Shaping a nanobody against a fungal ribosomal protein/NADH dehydrogenase domain

The starting design is a 113-residue nanobody that sits against a strand, a loop and a helix of its target, a ribosomal protein/NADH dehydrogenase domain-containing protein from Basidiomycota. All structures and binding effects here come from computation, not measurement.

Target sequence: MSAFSRALPTAVKEIRLIGCQTGNRSEGFRQFVQSSYPNLKQSNPHLPILVREAAGVPARAFARFEYGLEKNVSLDGLSAGEVTKQVETLLSKTN

Starting nanobody: QVQLQESGGGLVQPGGSLRLSCAASGTTFSIDFMGWYRQAPGKERELVASIDDDGGTYYAESVEGRFTISRDNVKNTLYLQMNSLKPEDTAMYYCRDGYTGSWGQGTQVTVSS

Numbering runs sequentially along each chain, following no antibody scheme. The binder's Phe33 in CDR1 rests on target Val73, Thr89 and Leu90. In CDR2, Asp53 and Asp54 pair with target Lys71, and Tyr58 meets the helix. CDR3 follows the target strand around Ser74, while framework residues Tyr37, Arg45 and Trp103 cover target Gly77, Leu78 and Glu82. Each step makes replacements in the best design so far, called the parent sequence.

Q: How does the D53L variant bind compared with the parent sequence?

A: It is predicted to bind more weakly. Asp53 in CDR2 forms a salt bridge with target Lys71, whereas the leucine variant has no reliable placement. The contacts cannot tell us whether the lost charge or the added greasy side chain is responsible.

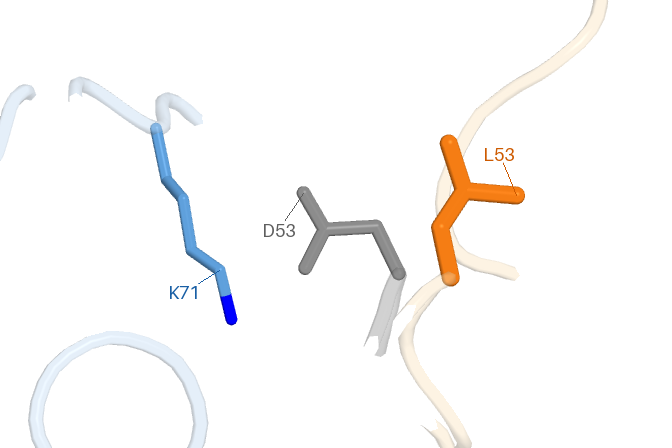
D53L overlaid on the parent pose near target Lys71, with the old side chain gray, the new one orange and target residues blue. The close-ups each come from a single predicted structure, whose polar contacts are dashed; a bond that most other predictions lack is treated as absent in the text.

Q: I only have budget for variants that improve binding. Does Y58I qualify?

A: It qualifies; predicted binding rises sharply. Tyr58 in CDR2 hydrogen-bonds to target Lys85 and leans on Lys85 and Thr89. Isoleucine gives up the hydrogen bond but lies against Lys85, Glu88 and Thr89. Binder Ser50 gains a hydrogen bond to target Gln86, and both Ser50 and Asp52 settle against Thr89, although binder Asp54 loses its salt bridge to Lys93. The smaller side chain may let CDR2 fit the helix more closely. Y58I is carried forward.

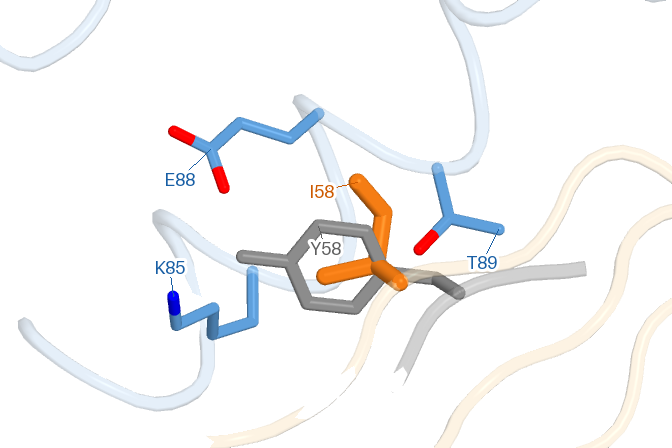
Y58I beside target Lys85, Glu88 and Thr89.

Q: Does G101Y reduce binding to the target?

A: Yes, it greatly reduces predicted binding. Gly101 in CDR3 only grazes target Ser74, and with tyrosine no dependable complex emerges. There may be too little room for a ring.

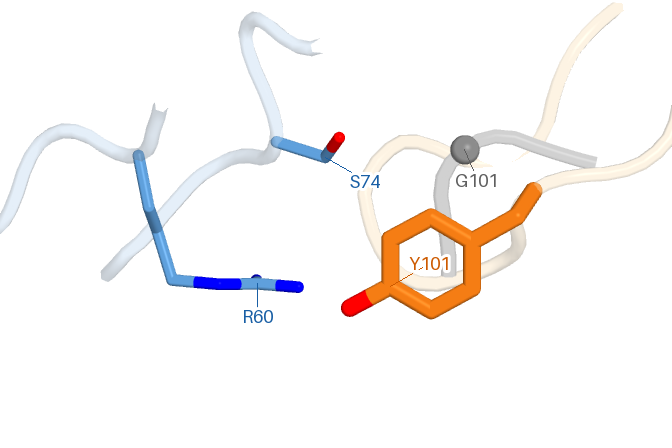
G101Y overlaid on the parent pose, near target Arg60 and Ser74.

Q: How does T28N/G56N compare with the parent sequence?

A: It is expected to bind far more weakly. Thr28 in CDR1 has no lasting target contact, and Gly56 in CDR2 just brushes target Thr89, Ser92 and Thr94. The variant's placement is uncertain, and these sparse contacts do not explain the loss.

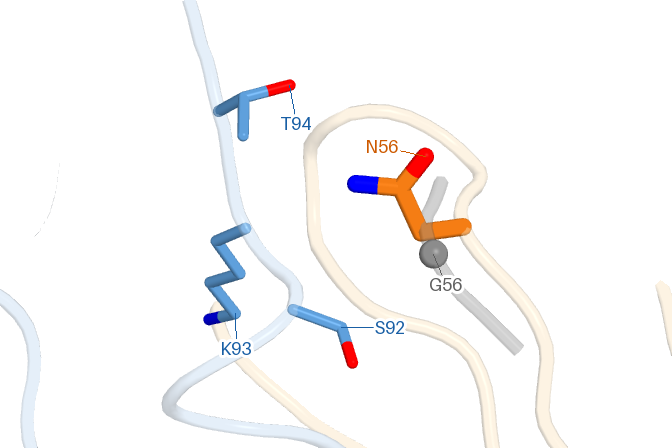
G56N beside target Ser92, Lys93 and Thr94.

Q: Does D52S qualify as an improvement?

A: It doesn't; computed binding falls steeply. Asp52 in CDR2 pairs with target Lys71 and rests against Thr89. With serine, the nanobody finds no clear seat, perhaps because a short, neutral side chain cannot replace that charge pairing.

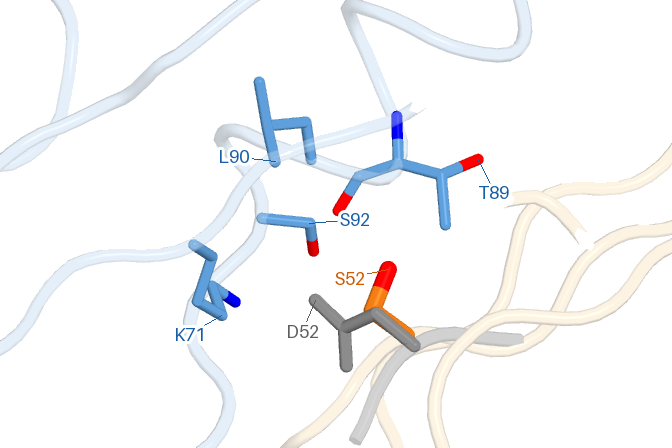
D52S overlaid on the parent pose, near target Lys71, Thr89, Leu90 and Ser92.

Q: Does S50V/D54A weaken binding?

A: Yes, predicted binding is much weaker. In CDR2, Ser50 hydrogen-bonds to target Gln86 and Thr89, and Asp54 pairs with Lys71. Neither new side chain can make those polar interactions. The nanobody docks differently, with Val50 skimming target Val57 and Ala54 against target Arg16. The two effects cannot be separated here.

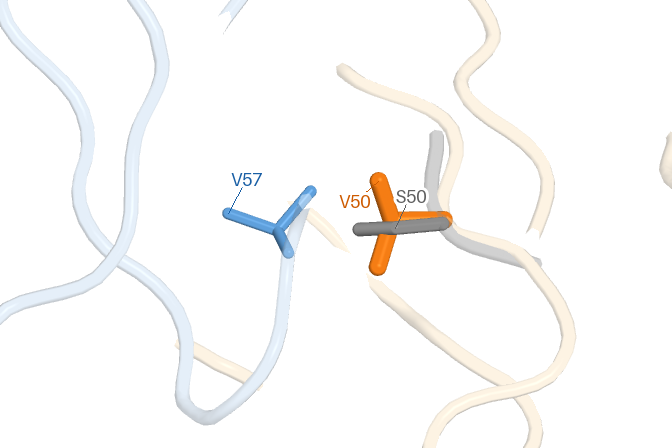
S50V near target Val57, with the parent overlaid on the variant's pose.

Q: How does the F33I/D54E variant bind relative to the parent sequence?

A: It is predicted to bind more tightly. Ile33 in CDR1 covers the same largely hydrophobic target patch as phenylalanine: Val73, Thr89 and Leu90. Glu54 in CDR2 keeps the salt bridge to target Lys71. Binder Asp52 and Asp53 lose their packing against Thr89 and Lys71 respectively, so the contacts offer no obvious reason for the gain. Both replacements join the parent sequence.

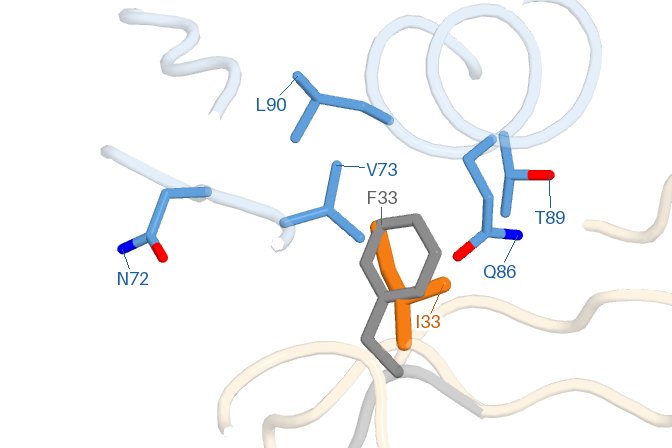
F33I among target Asn72, Val73, Gln86, Thr89 and Leu90.

Q: If only tighter binders are worth making, does R96I qualify?

A: It doesn't; modelled binding drops sharply. Arg96 in CDR3 hydrogen-bonds to the backbone and side chain of target Ser74 and lies against Leu78. Isoleucine lacks both the reach and the polar tip, which may be why the variant cannot be placed reliably.

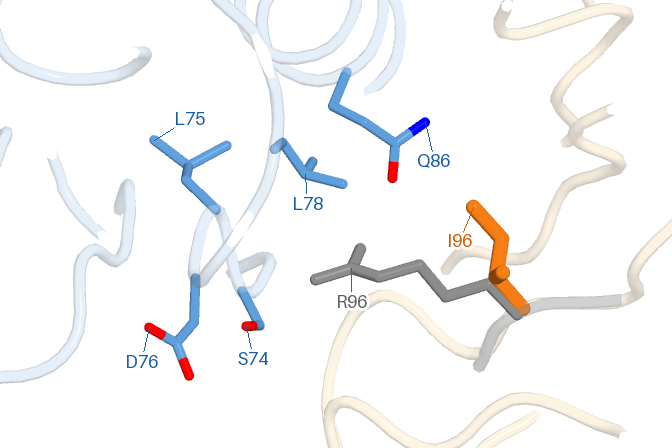
R96I overlaid on the parent pose, near target Ser74, Asp76 and Leu78.

Q: Does G55S/Y99L reduce binding?

A: No, predicted binding roughly holds, and the parent sequence stays. Position 55 in CDR2 makes no steady contact either way. In CDR3, Leu99 loses tyrosine's contact with target Asn72 but keeps the backbone hydrogen bond to Arg60, suggesting that the ring is dispensable.

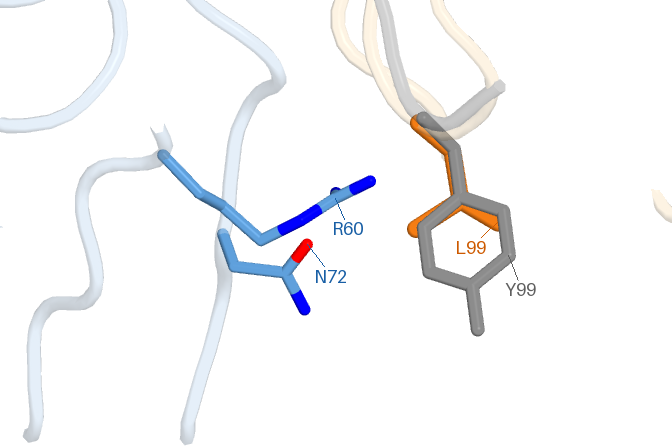
Y99L beside target Arg60 and Asn72.

Q: How does I51M/G98L bind compared with the parent sequence?

A: Its computed binding is far weaker. Ile51 in CDR2 hardly reaches target Thr89, while Gly98 in CDR3 hydrogen-bonds to Ser74, backbone to backbone. The variant sits differently, with Met51 brushing target Arg52 and Leu98 meeting target Arg16 and Leu50. A side chain at 98 may obstruct the original backbone pairing, though this step does not isolate it.

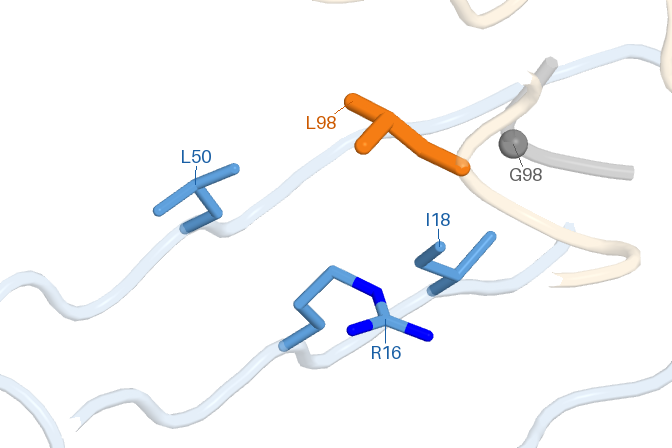
G98L near target Arg16, Ile18 and Leu50, with the parent overlaid on the variant's pose.

Q: Does Y99W/T100E earn a place in a budget reserved for improvements?

A: It doesn't; expected binding goes down a long way. In CDR3, Tyr99 contacts target Arg60 and Asn72, and Thr100 only skims Ser74. The variant has no trustworthy arrangement on the target, and the larger ring, the new charge or both could be responsible.

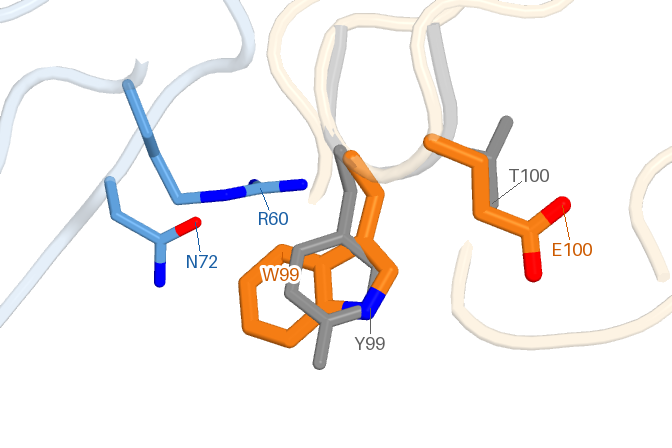
Y99W/T100E overlaid on the parent pose, near target Arg60 and Asn72.

Q: Does I51F/E54P reduce binding?

A: Yes, the predicted reduction is large. Ile51 has only a glancing contact with target Thr89, and Glu54 pairs with Lys71. The variant's position is unresolved. Extra bulk and proline's backbone constraint might distort CDR2, but neither is tested alone.

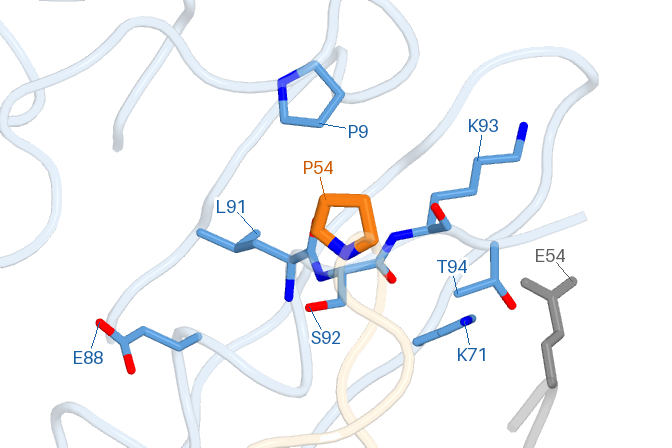
E54P overlaid on the parent pose, near target Lys71, Ser92, Lys93 and Thr94.

Q: How does G98M compare with the parent sequence?

A: It is modelled as binding far more weakly. Gly98 bonds to the backbone of target Ser74, and methionine leaves no convincing complex. Together with the earlier leucine variant, this suggests that the close approach to the strand needs glycine's small size or flexibility.

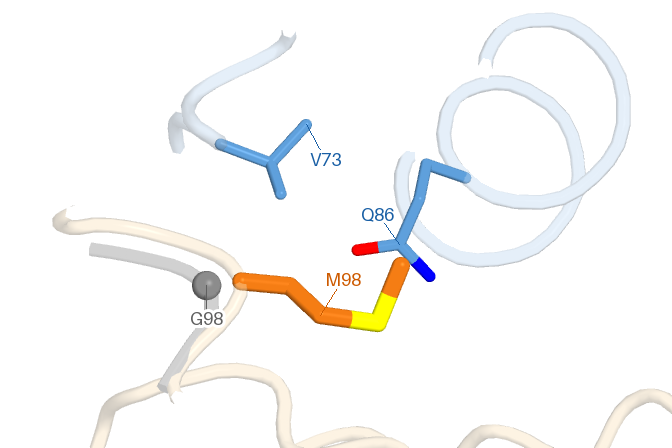
G98M overlaid on the parent pose, near target Val73 and Gln86.

Q: I can only afford gains in binding. Does S50T qualify?

A: It doesn't; predicted binding falls heavily. Threonine keeps serine's hydrogen bond and packing with target Thr89 but loses the bond to Gln86, and binder Arg96 no longer presses against target Ser74. The site may be too snug for an extra methyl group, which would also fit the valine variant.

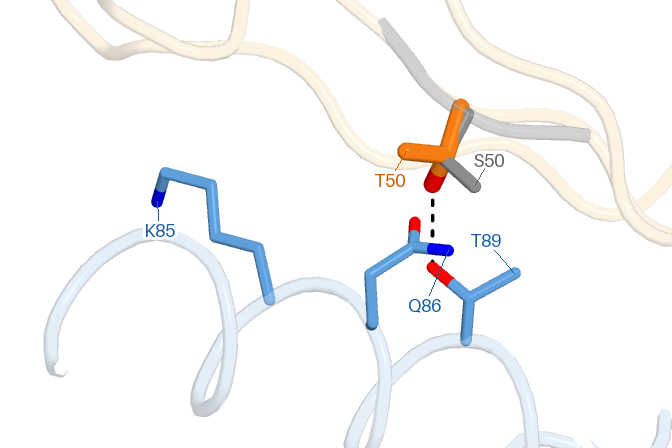
S50T beside target Lys85, Gln86 and Thr89.

Q: Does I58Y reduce binding?

A: Yes, it strongly reduces computed binding. Ile58 lies along target Lys85, Glu88 and Thr89, and restoring tyrosine now leaves the docking uncertain. This agrees with the earlier step: the helix appears to favor the compact, branched side chain.

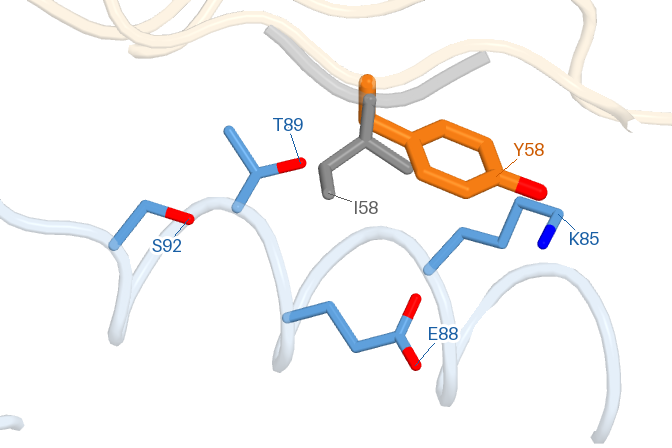
I58Y overlaid on the parent pose, near target Lys85, Glu88, Thr89 and Ser92.

Q: How does the R96Y variant bind relative to the parent sequence?

A: It is predicted to bind much more weakly. Arginine's hold on target Ser74 and Leu78 gives way to a poorly defined complex. Since neither tyrosine nor isoleucine substitutes, the site probably needs a long, flexible hydrogen-bond donor.

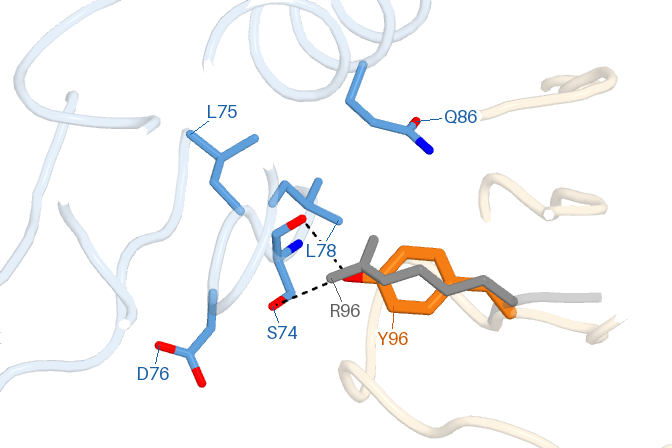
R96Y near target Ser74, Leu75, Asp76 and Leu78.

Q: Does D53P qualify as an improvement?

A: It doesn't; predicted binding is about flat, so Asp53 stays. Proline gives up the salt bridge and only grazes target Lys71. That bridge therefore seems optional, and the earlier loss with leucine may reflect its shape or its effect on the loop.

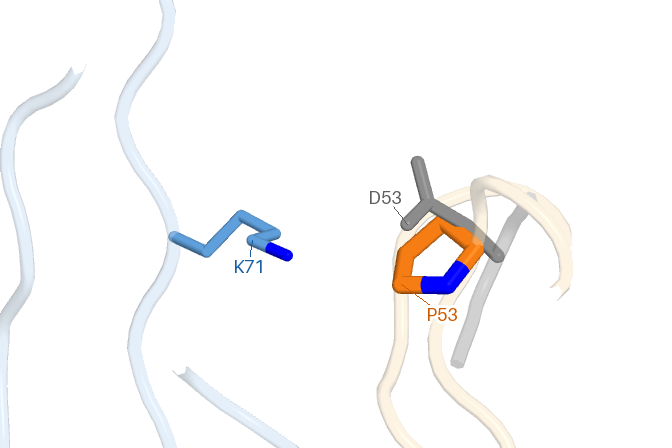
D53P beside target Lys71.

Q: Does G56Y/Y99W weaken binding?

A: Yes, it lowers modelled binding. Gly56 in CDR2 skims target Thr94, whereas Tyr56 rests on Ser92. Trp99 in CDR3 keeps the backbone bond to target Arg60 but loses Asn72. The Leu99 variant loses that contact without penalty, so added bulk at either position is a likelier cause.

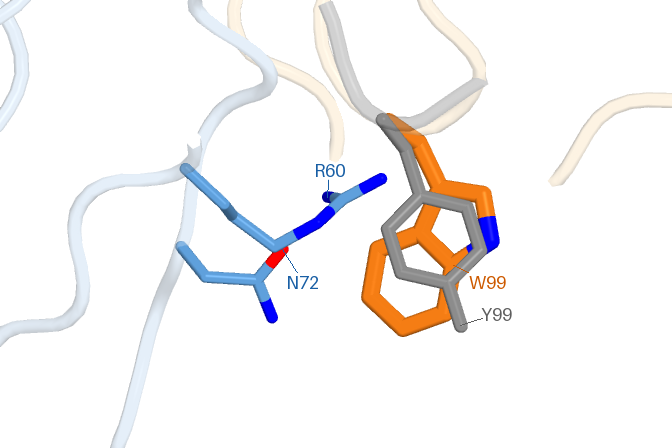
Y99W beside target Arg60 and Asn72.

Q: How does E54D bind compared with the parent sequence?

A: It is expected to bind about equally well, and Glu54 stays. Glutamate pairs with target Lys71, while aspartate here only brushes Lys93 and Thr94. Because undoing D54E changes little, the gain from F33I/D54E probably comes mainly from Ile33.

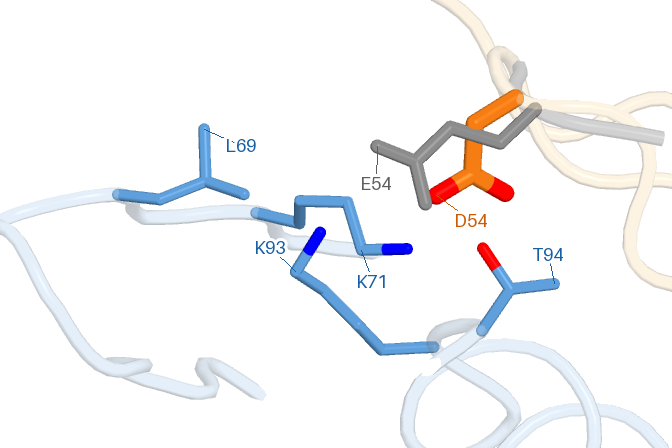
E54D near target Leu69, Lys71, Lys93 and Thr94.

The best design overall carries F33I/D54E/Y58I. It is predicted to bind far better than the starting nanobody, with a confidently modelled interface.

Final sequence: QVQLQESGGGLVQPGGSLRLSCAASGTTFSIDIMGWYRQAPGKERELVASIDDEGGTIYAESVEGRFTISRDNVKNTLYLQMNSLKPEDTAMYYCRDGYTGSWGQGTQVTVSS

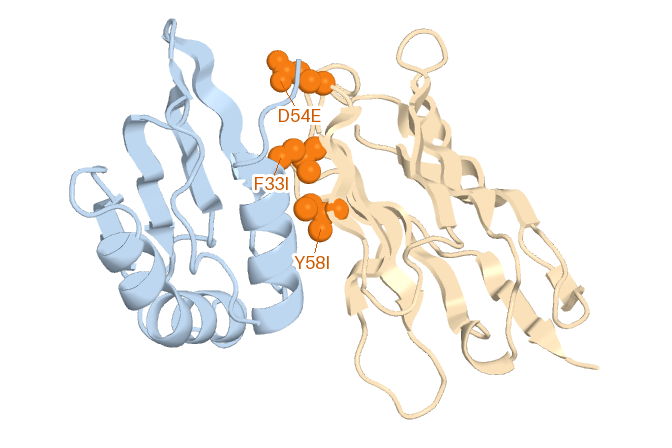
The whole final complex, with the target pale blue, the binder pale orange and the side chains of F33I/D54E/Y58I as orange spheres.

Along the target helix, the predictions favor compact side chains: isoleucine at binder position 58 against Lys85, Glu88 and Thr89, probably isoleucine at 33 against Val73, Thr89 and Leu90, and serine at 50 to hydrogen-bond with Gln86 and Thr89. At the strand, they favor binder Arg96 and Gly98, both bonded to target Ser74. Among the acidic binder residues facing target Lys71, Asp52 appears to matter most, while position 53 accepts proline and 54 accepts either acid. Binder position 99 reaches target Arg60 through its backbone and seems to tolerate leucine. Framework Tyr37, Arg45, Leu47 and Trp103 complete the interface around target Leu78 and Glu82, though no step tests them.

The predictions argue against bulk at binder glycines 98 and 101, even modest enlargement of Ser50, serine at 52, leucine at 53, tyrosine at 58, and trading Arg96 for a hydrophobic or aromatic residue.